# Side-chain edits in a minibinder against a DNA base-flipping protein

The target is a DNA base-flipping protein from Enterobacterales.

Target sequence: MTSSEPDTQSQNEPEIAEDQTERGNSPIIDSFRQRVFQVVAAIPYGQVTTYGDIARLIGSPKAARQVGGILKRLPEGSALPWHRVINRHGEISLMGDDYLRQKKALLAEGIKIDTTGRINLQQYRWQYC

Starting binder sequence: SILFLRRKARQFKRALKEGKADEYYKDFKKEFNKLLRSLVEFPKNLGKGKSKEEIEEARQKQKIFKEMVKLQKEYGKRKRQ

All structures and all effects of edits described here are computed predictions, not measurements.

1. When N to M at position 33 is introduced into the starting binder, predicted binding improves greatly. On the binder's second helix, N33 rests against target Y128, whereas M33 reaches both Y128 and W126. The binder shifts, and its V40 backbone gains a hydrogen bond to target R35. A flexible, nonpolar side chain probably suits these aromatic rings better than a short amide. The variant becomes the parent sequence, the best design so far, on which the next edit is made.

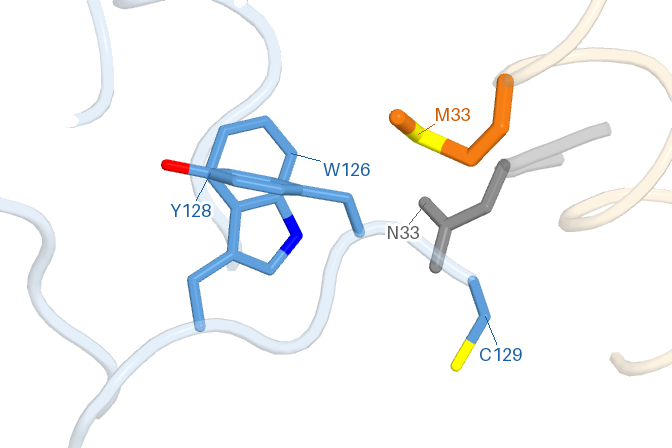
N to M at position 33, with the old side chain in gray, the new in orange, and target W126, Y128 and C129 in blue. Each close-up shows one of several predicted models, with close polar atoms joined by dashes; only those that persist from model to model count as bonds in the text.

2. With V to L at position 40, the predicted advantage goes to the parent sequence. V40 touches target R35, V39, L57 and I58; leucine keeps only R35 and V39 and loses the backbone hydrogen bond. The binder moves, and its R37 leaves target L57, suggesting that the longer side chain fits poorly. V40 stays.

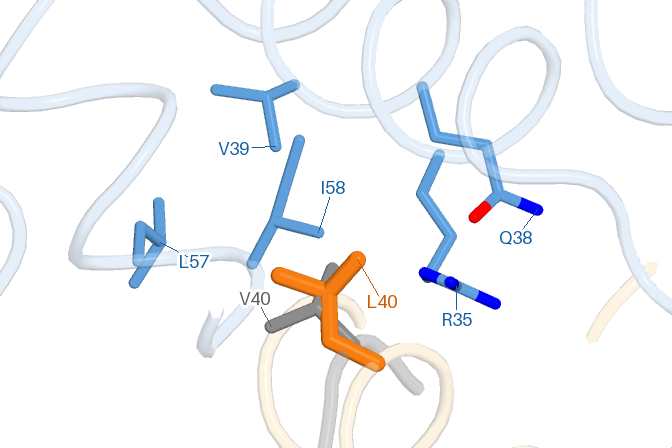
V to L at position 40, with target R35, Q38, V39, L57 and I58.

3. Carrying K to N at position 73, the binder is predicted to bind better than the parent sequence. K73, on the third helix, has no lasting partner, but asparagine forms hydrogen bonds to target R84 and the backbone of Y45. As the binder resettles, its L36, F65 and K77 gain contacts with target A42, A41 and Y45, respectively. A short, neutral amide plausibly sits more comfortably near arginine than a positive lysine does. The edit is carried forward.

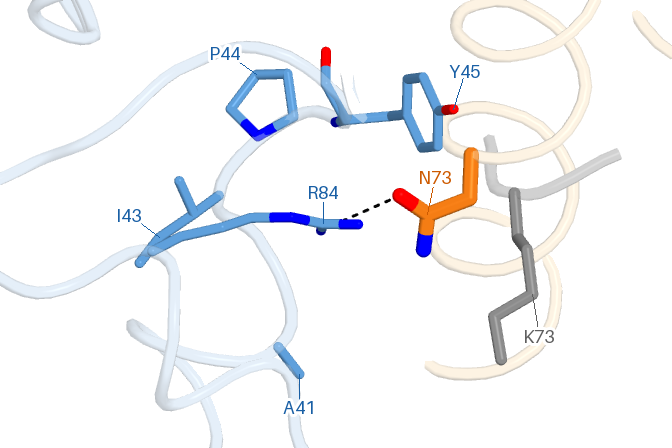
K to N at position 73, with target A41, I43, P44, Y45 and R84.

4. When R to V at position 80 is introduced, predicted binding is essentially unchanged. Arginine lies against target Y45 and E109, and valine retains only Y45. The E109 contact appears to add little, despite the opposite charges. R80 stays.

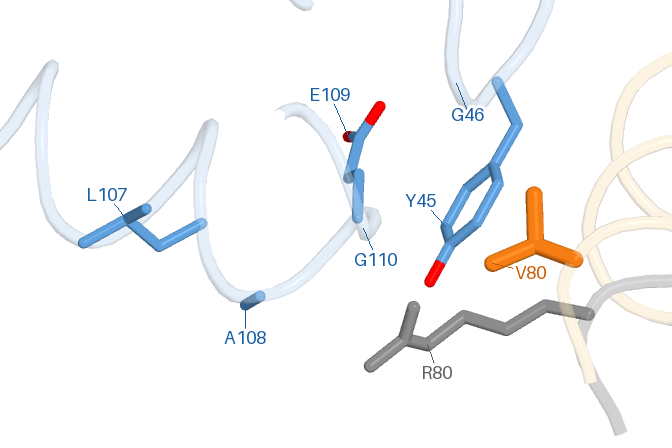
R to V at position 80, with target Y45, A108 and E109.

5. For K to R at position 29, the computed comparison favors the parent sequence. Both side chains are positive, and both form a hydrogen bond to the backbone of target Q127, so the contacts do not explain the decline. K29 stays.

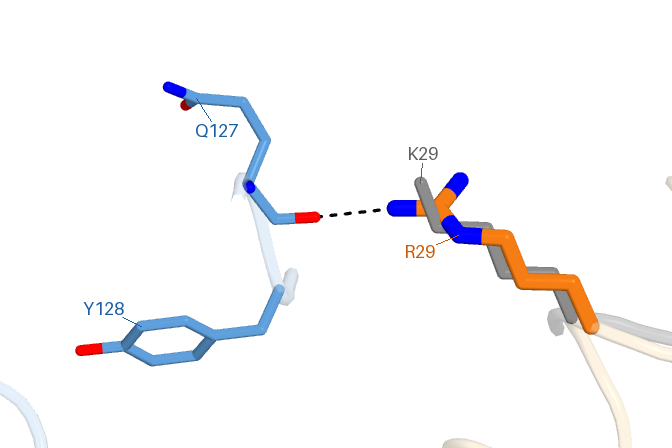
K to R at position 29, with target Q127 and Y128.

6. Carrying K to S at position 44, the binder is about unchanged in predicted binding. Neither residue holds a consistent contact with the target, which may be why length and charge matter little at this step. The edit is not kept.

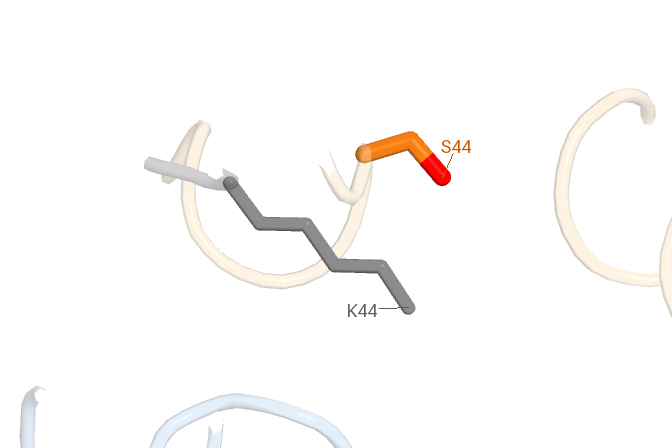
K to S at position 44, with the old binder overlaid on the new pose and no target residue near enough to draw.

7. When V to A at position 40 is introduced, predicted binding weakens sharply. In the current parent sequence, valine nestles against target R35 and V39. Alanine keeps the backbone hydrogen bond to R35 but packs only against I58, and binder F65 loses target A41. Taken with step 2, this suggests a site where alanine is too small and leucine too long. V40 stays.

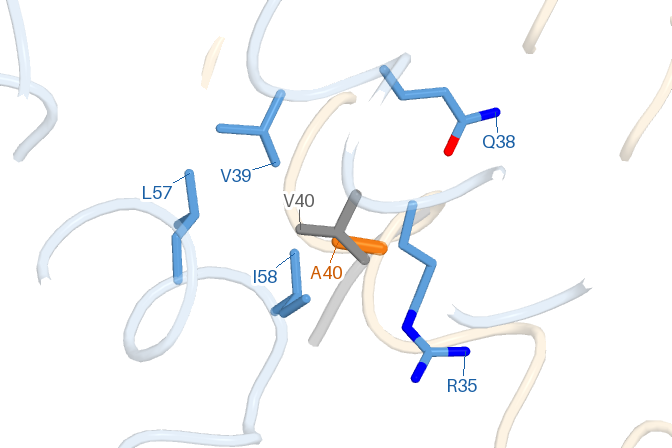
V to A at position 40, with target R35, Q38, V39, L57 and I58.

8. With L to P at position 36, the parent sequence has a large predicted advantage. Leucine sits among target Q38, V39, A42 and W126, whereas the variant cannot be placed reliably on the target. Proline can distort a helix, but losing leucine's nonpolar bulk may be damaging in itself. L36 stays.

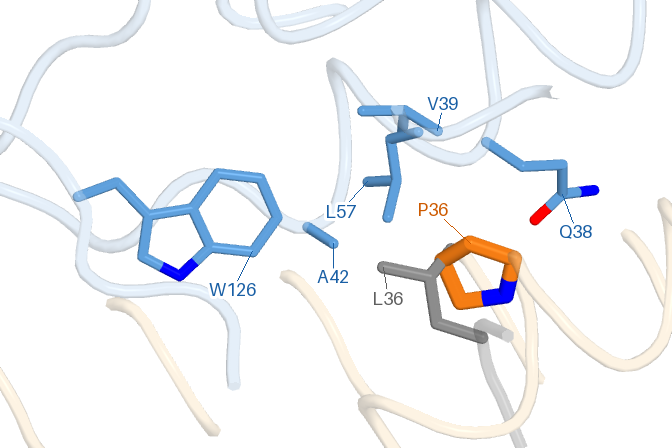
L to P at position 36, with target Q38, V39, A42, L57 and W126.

9. Carrying K to N at position 44, the binder is expected to bind about as well as the parent sequence. Where lysine has no stable partner, asparagine just grazes target P27. The hydrogen bond from the binder's V40 backbone to target R35 disappears at no evident cost. K44 stays.

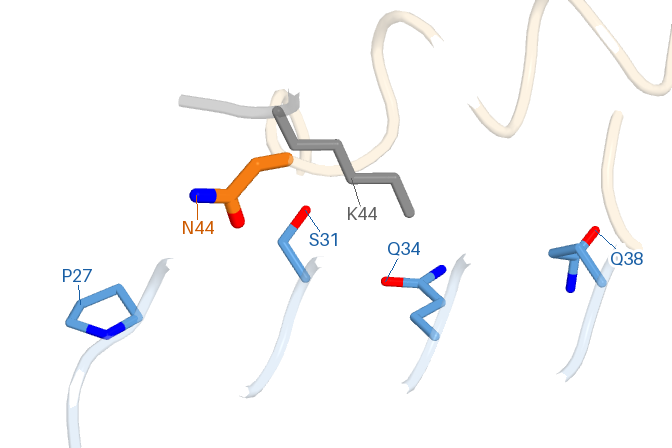
K to N at position 44, with target P27, S31, Q34 and Q38.

10. When R to L at position 37 is introduced, modelled binding remains much the same. Arginine's hydrogen bond to the backbone of target Y128 gives way to nonpolar contact with target L57. The interactions may be of similar worth, or both minor. R37 stays.

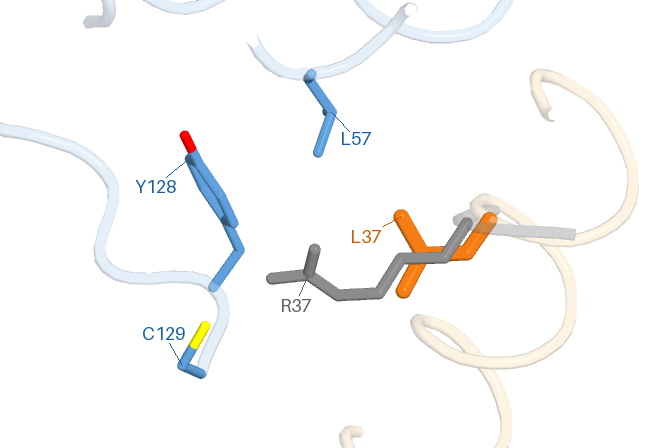
R to L at position 37, with target L57, Y128 and C129.

11. For L to A at position 36, the prediction strongly favors the parent sequence. As in step 8, no dependable bound arrangement emerges. Alanine is well suited to helices, so the likely cause is the loss of leucine's packing against target Q38, V39, A42 and W126, a loss that could explain the proline result too. L36 stays.

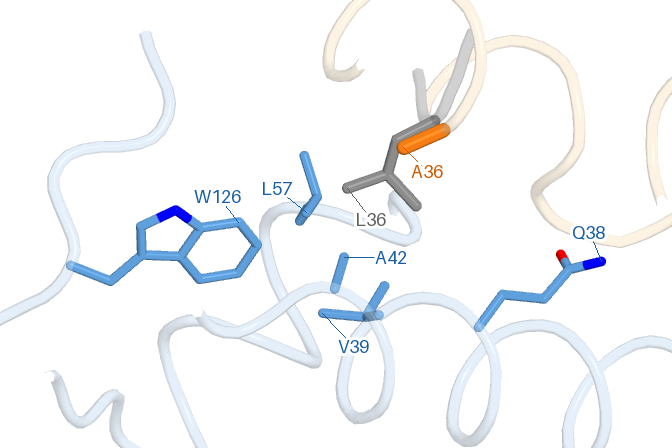
L to A at position 36, with the variant overlaid on the earlier design's pose beside target Q38, V39, A42, L57 and W126.

12. Carrying V to T at position 40, the binder roughly matches the parent sequence in predicted binding. Threonine touches target R35 and I58, giving up V39 and the backbone hydrogen bond. Unlike leucine and alanine, it shares valine's size and branching at the beta carbon, so shape seems more important here than a wholly nonpolar surface. V40 stays.

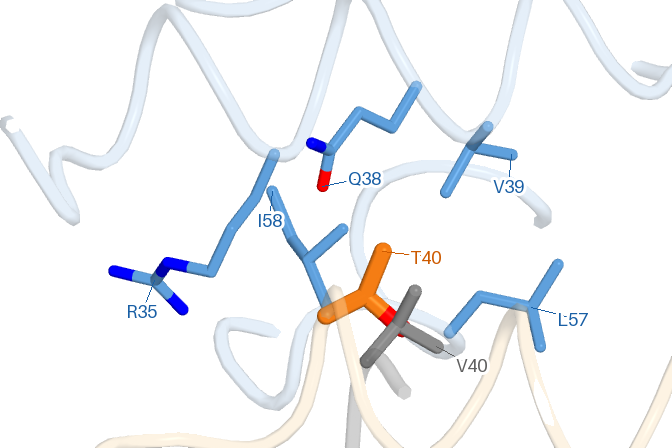
V to T at position 40, with target R35, Q38, V39, L57 and I58.

13. When E to I at position 41 is introduced, predicted binding is essentially unchanged. Either residue only brushes target L57, and binder K29 loses its hydrogen bond to target Q127. This position is probably too peripheral for a nonpolar side chain to help. E41 stays.

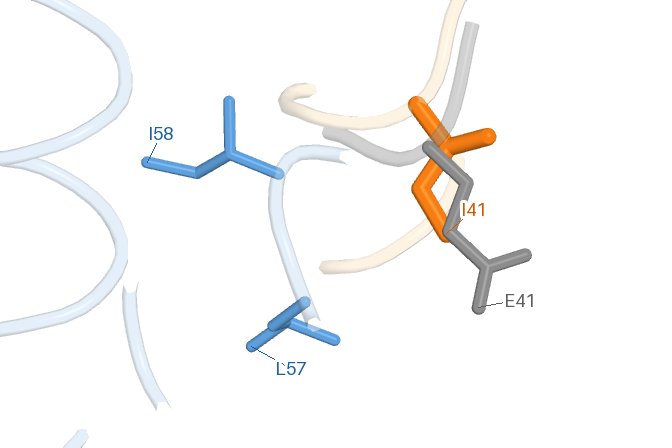
E to I at position 41, with target L57 and I58.

14. For R to A at position 80, the predicted result is a tie with the parent sequence. Alanine gives up target E109 and scarcely reaches Y45. As in step 4, the long arginine appears dispensable, but with nothing gained it is retained.

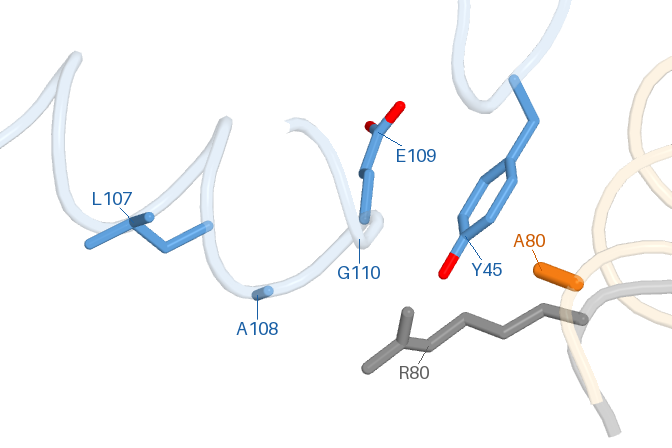
R to A at position 80, with target Y45, A108 and E109.

15. Carrying P to I at position 43, the binder is greatly improved in predicted binding. Proline only skims target R35, whereas isoleucine lies against S31, Q34, R35 and Q38 and forms a hydrogen bond to S31 through its backbone. Binder V40 gains target Q38, and binder K44 meets R35. The binder also gives up the V69 contact with target A41 and the hydrogen bonds from V40 and N73 to target R35 and R84. Isoleucine offers more packing surface and a backbone NH that proline lacks, which plausibly outweigh these losses. The edit is carried forward.

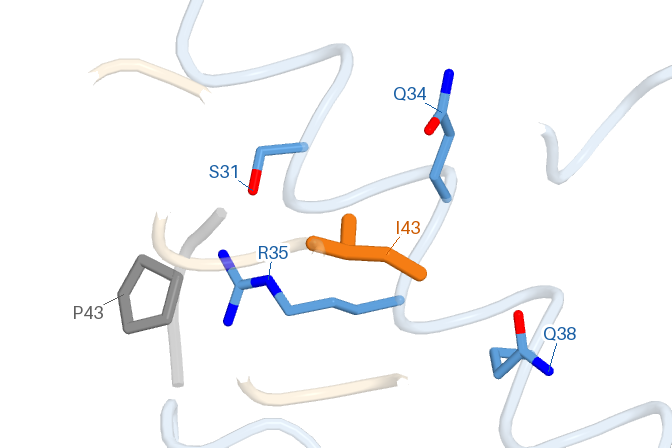
P to I at position 43, with the old binder overlaid on the new pose beside target S31, Q34, R35 and Q38.

16. When K to R at position 77 is introduced, computed binding stays about level. Both long, positive side chains lean on target Y45, and a new hydrogen bond from binder R80 to the backbone of target G46 brings no apparent benefit. K77 stays.

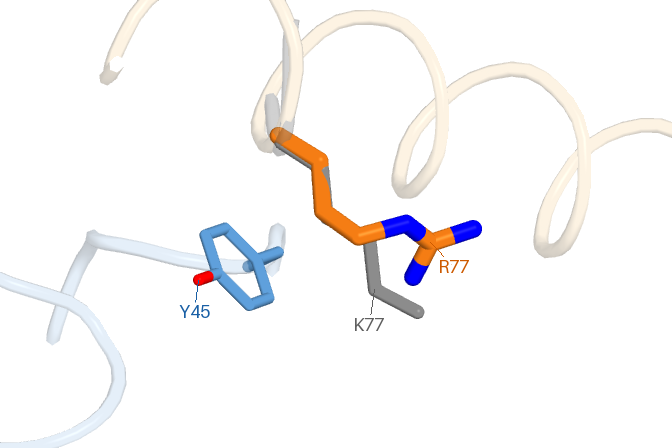
K to R at position 77, with target Y45.

17. With F to T at position 65, the predicted advantage lies heavily with the parent sequence. Phenylalanine spans target Q38, A41 and A42, while threonine hardly reaches Q38. Binder L36 and V40 also lose target V39 and Q38, respectively, and new contacts from binder Q62 and V69 do not compensate. A small polar residue apparently cannot cover this patch. F65 stays.

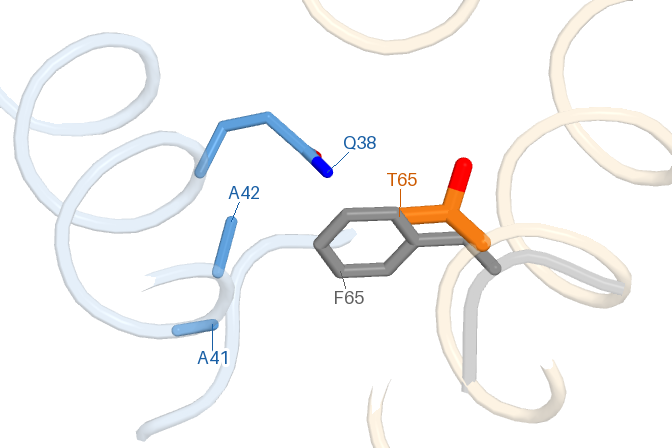
F to T at position 65, with target Q38, A41 and A42.

18. Carrying F to L at position 65, the binder is predicted to bind less well than the parent sequence. Leucine likewise makes only glancing contact with target Q38. The same binder L36 and V40 contacts disappear, as does the hydrogen bond from binder Q72 to the backbone of target A42, although contacts form with target I16 and L57. The penalty is smaller than for threonine, suggesting that nonpolar bulk helps but the broad ring fits best. F65 stays.

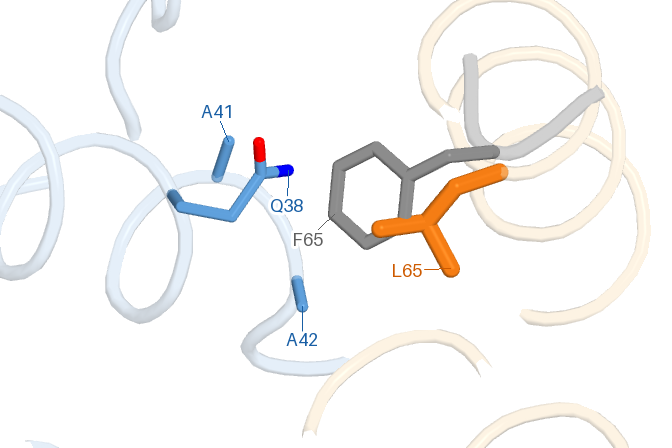
F to L at position 65, with target Q38, A41 and A42.

The best design overall combines M33, N73 and I43, and is predicted to bind far better than the starting binder, with a confidently modelled interface.

Final binder sequence: SILFLRRKARQFKRALKEGKADEYYKDFKKEFMKLLRSLVEFIKNLGKGKSKEEIEEARQKQKIFKEMVKLQNEYGKRKRQ

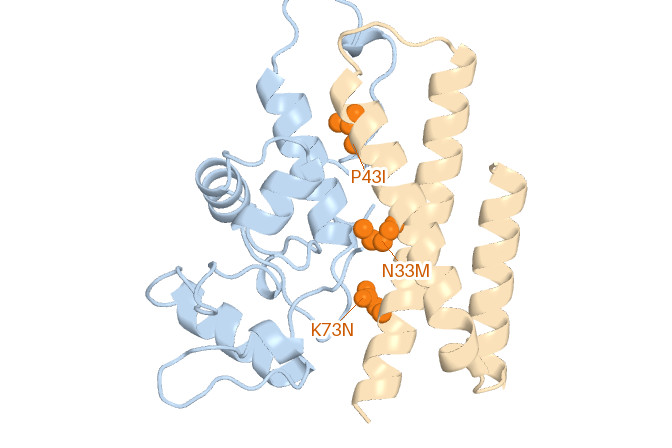
The final complex, with the target in pale blue, the binder in pale orange, and side chains that differ from the start as orange spheres.

The predictions favor a binder that covers the target's helical surface from S31 to A42 with well-fitted nonpolar side chains: leucine at binder position 36, isoleucine at 43 and phenylalanine at 65, with a compact, beta-branched valine or threonine at 40. Around this core, they favor methionine at 33 against target W126 and Y128, asparagine at 73 bonding to the backbone of target Y45, and lysine over arginine at 29.

Binder positions 37, 41, 44, 77 and 80 tolerate the edits tried without benefiting from them. The predictions argue against shrinking the side chains at 36 or 65, placing alanine or leucine at 40, and using proline at 36 or 43.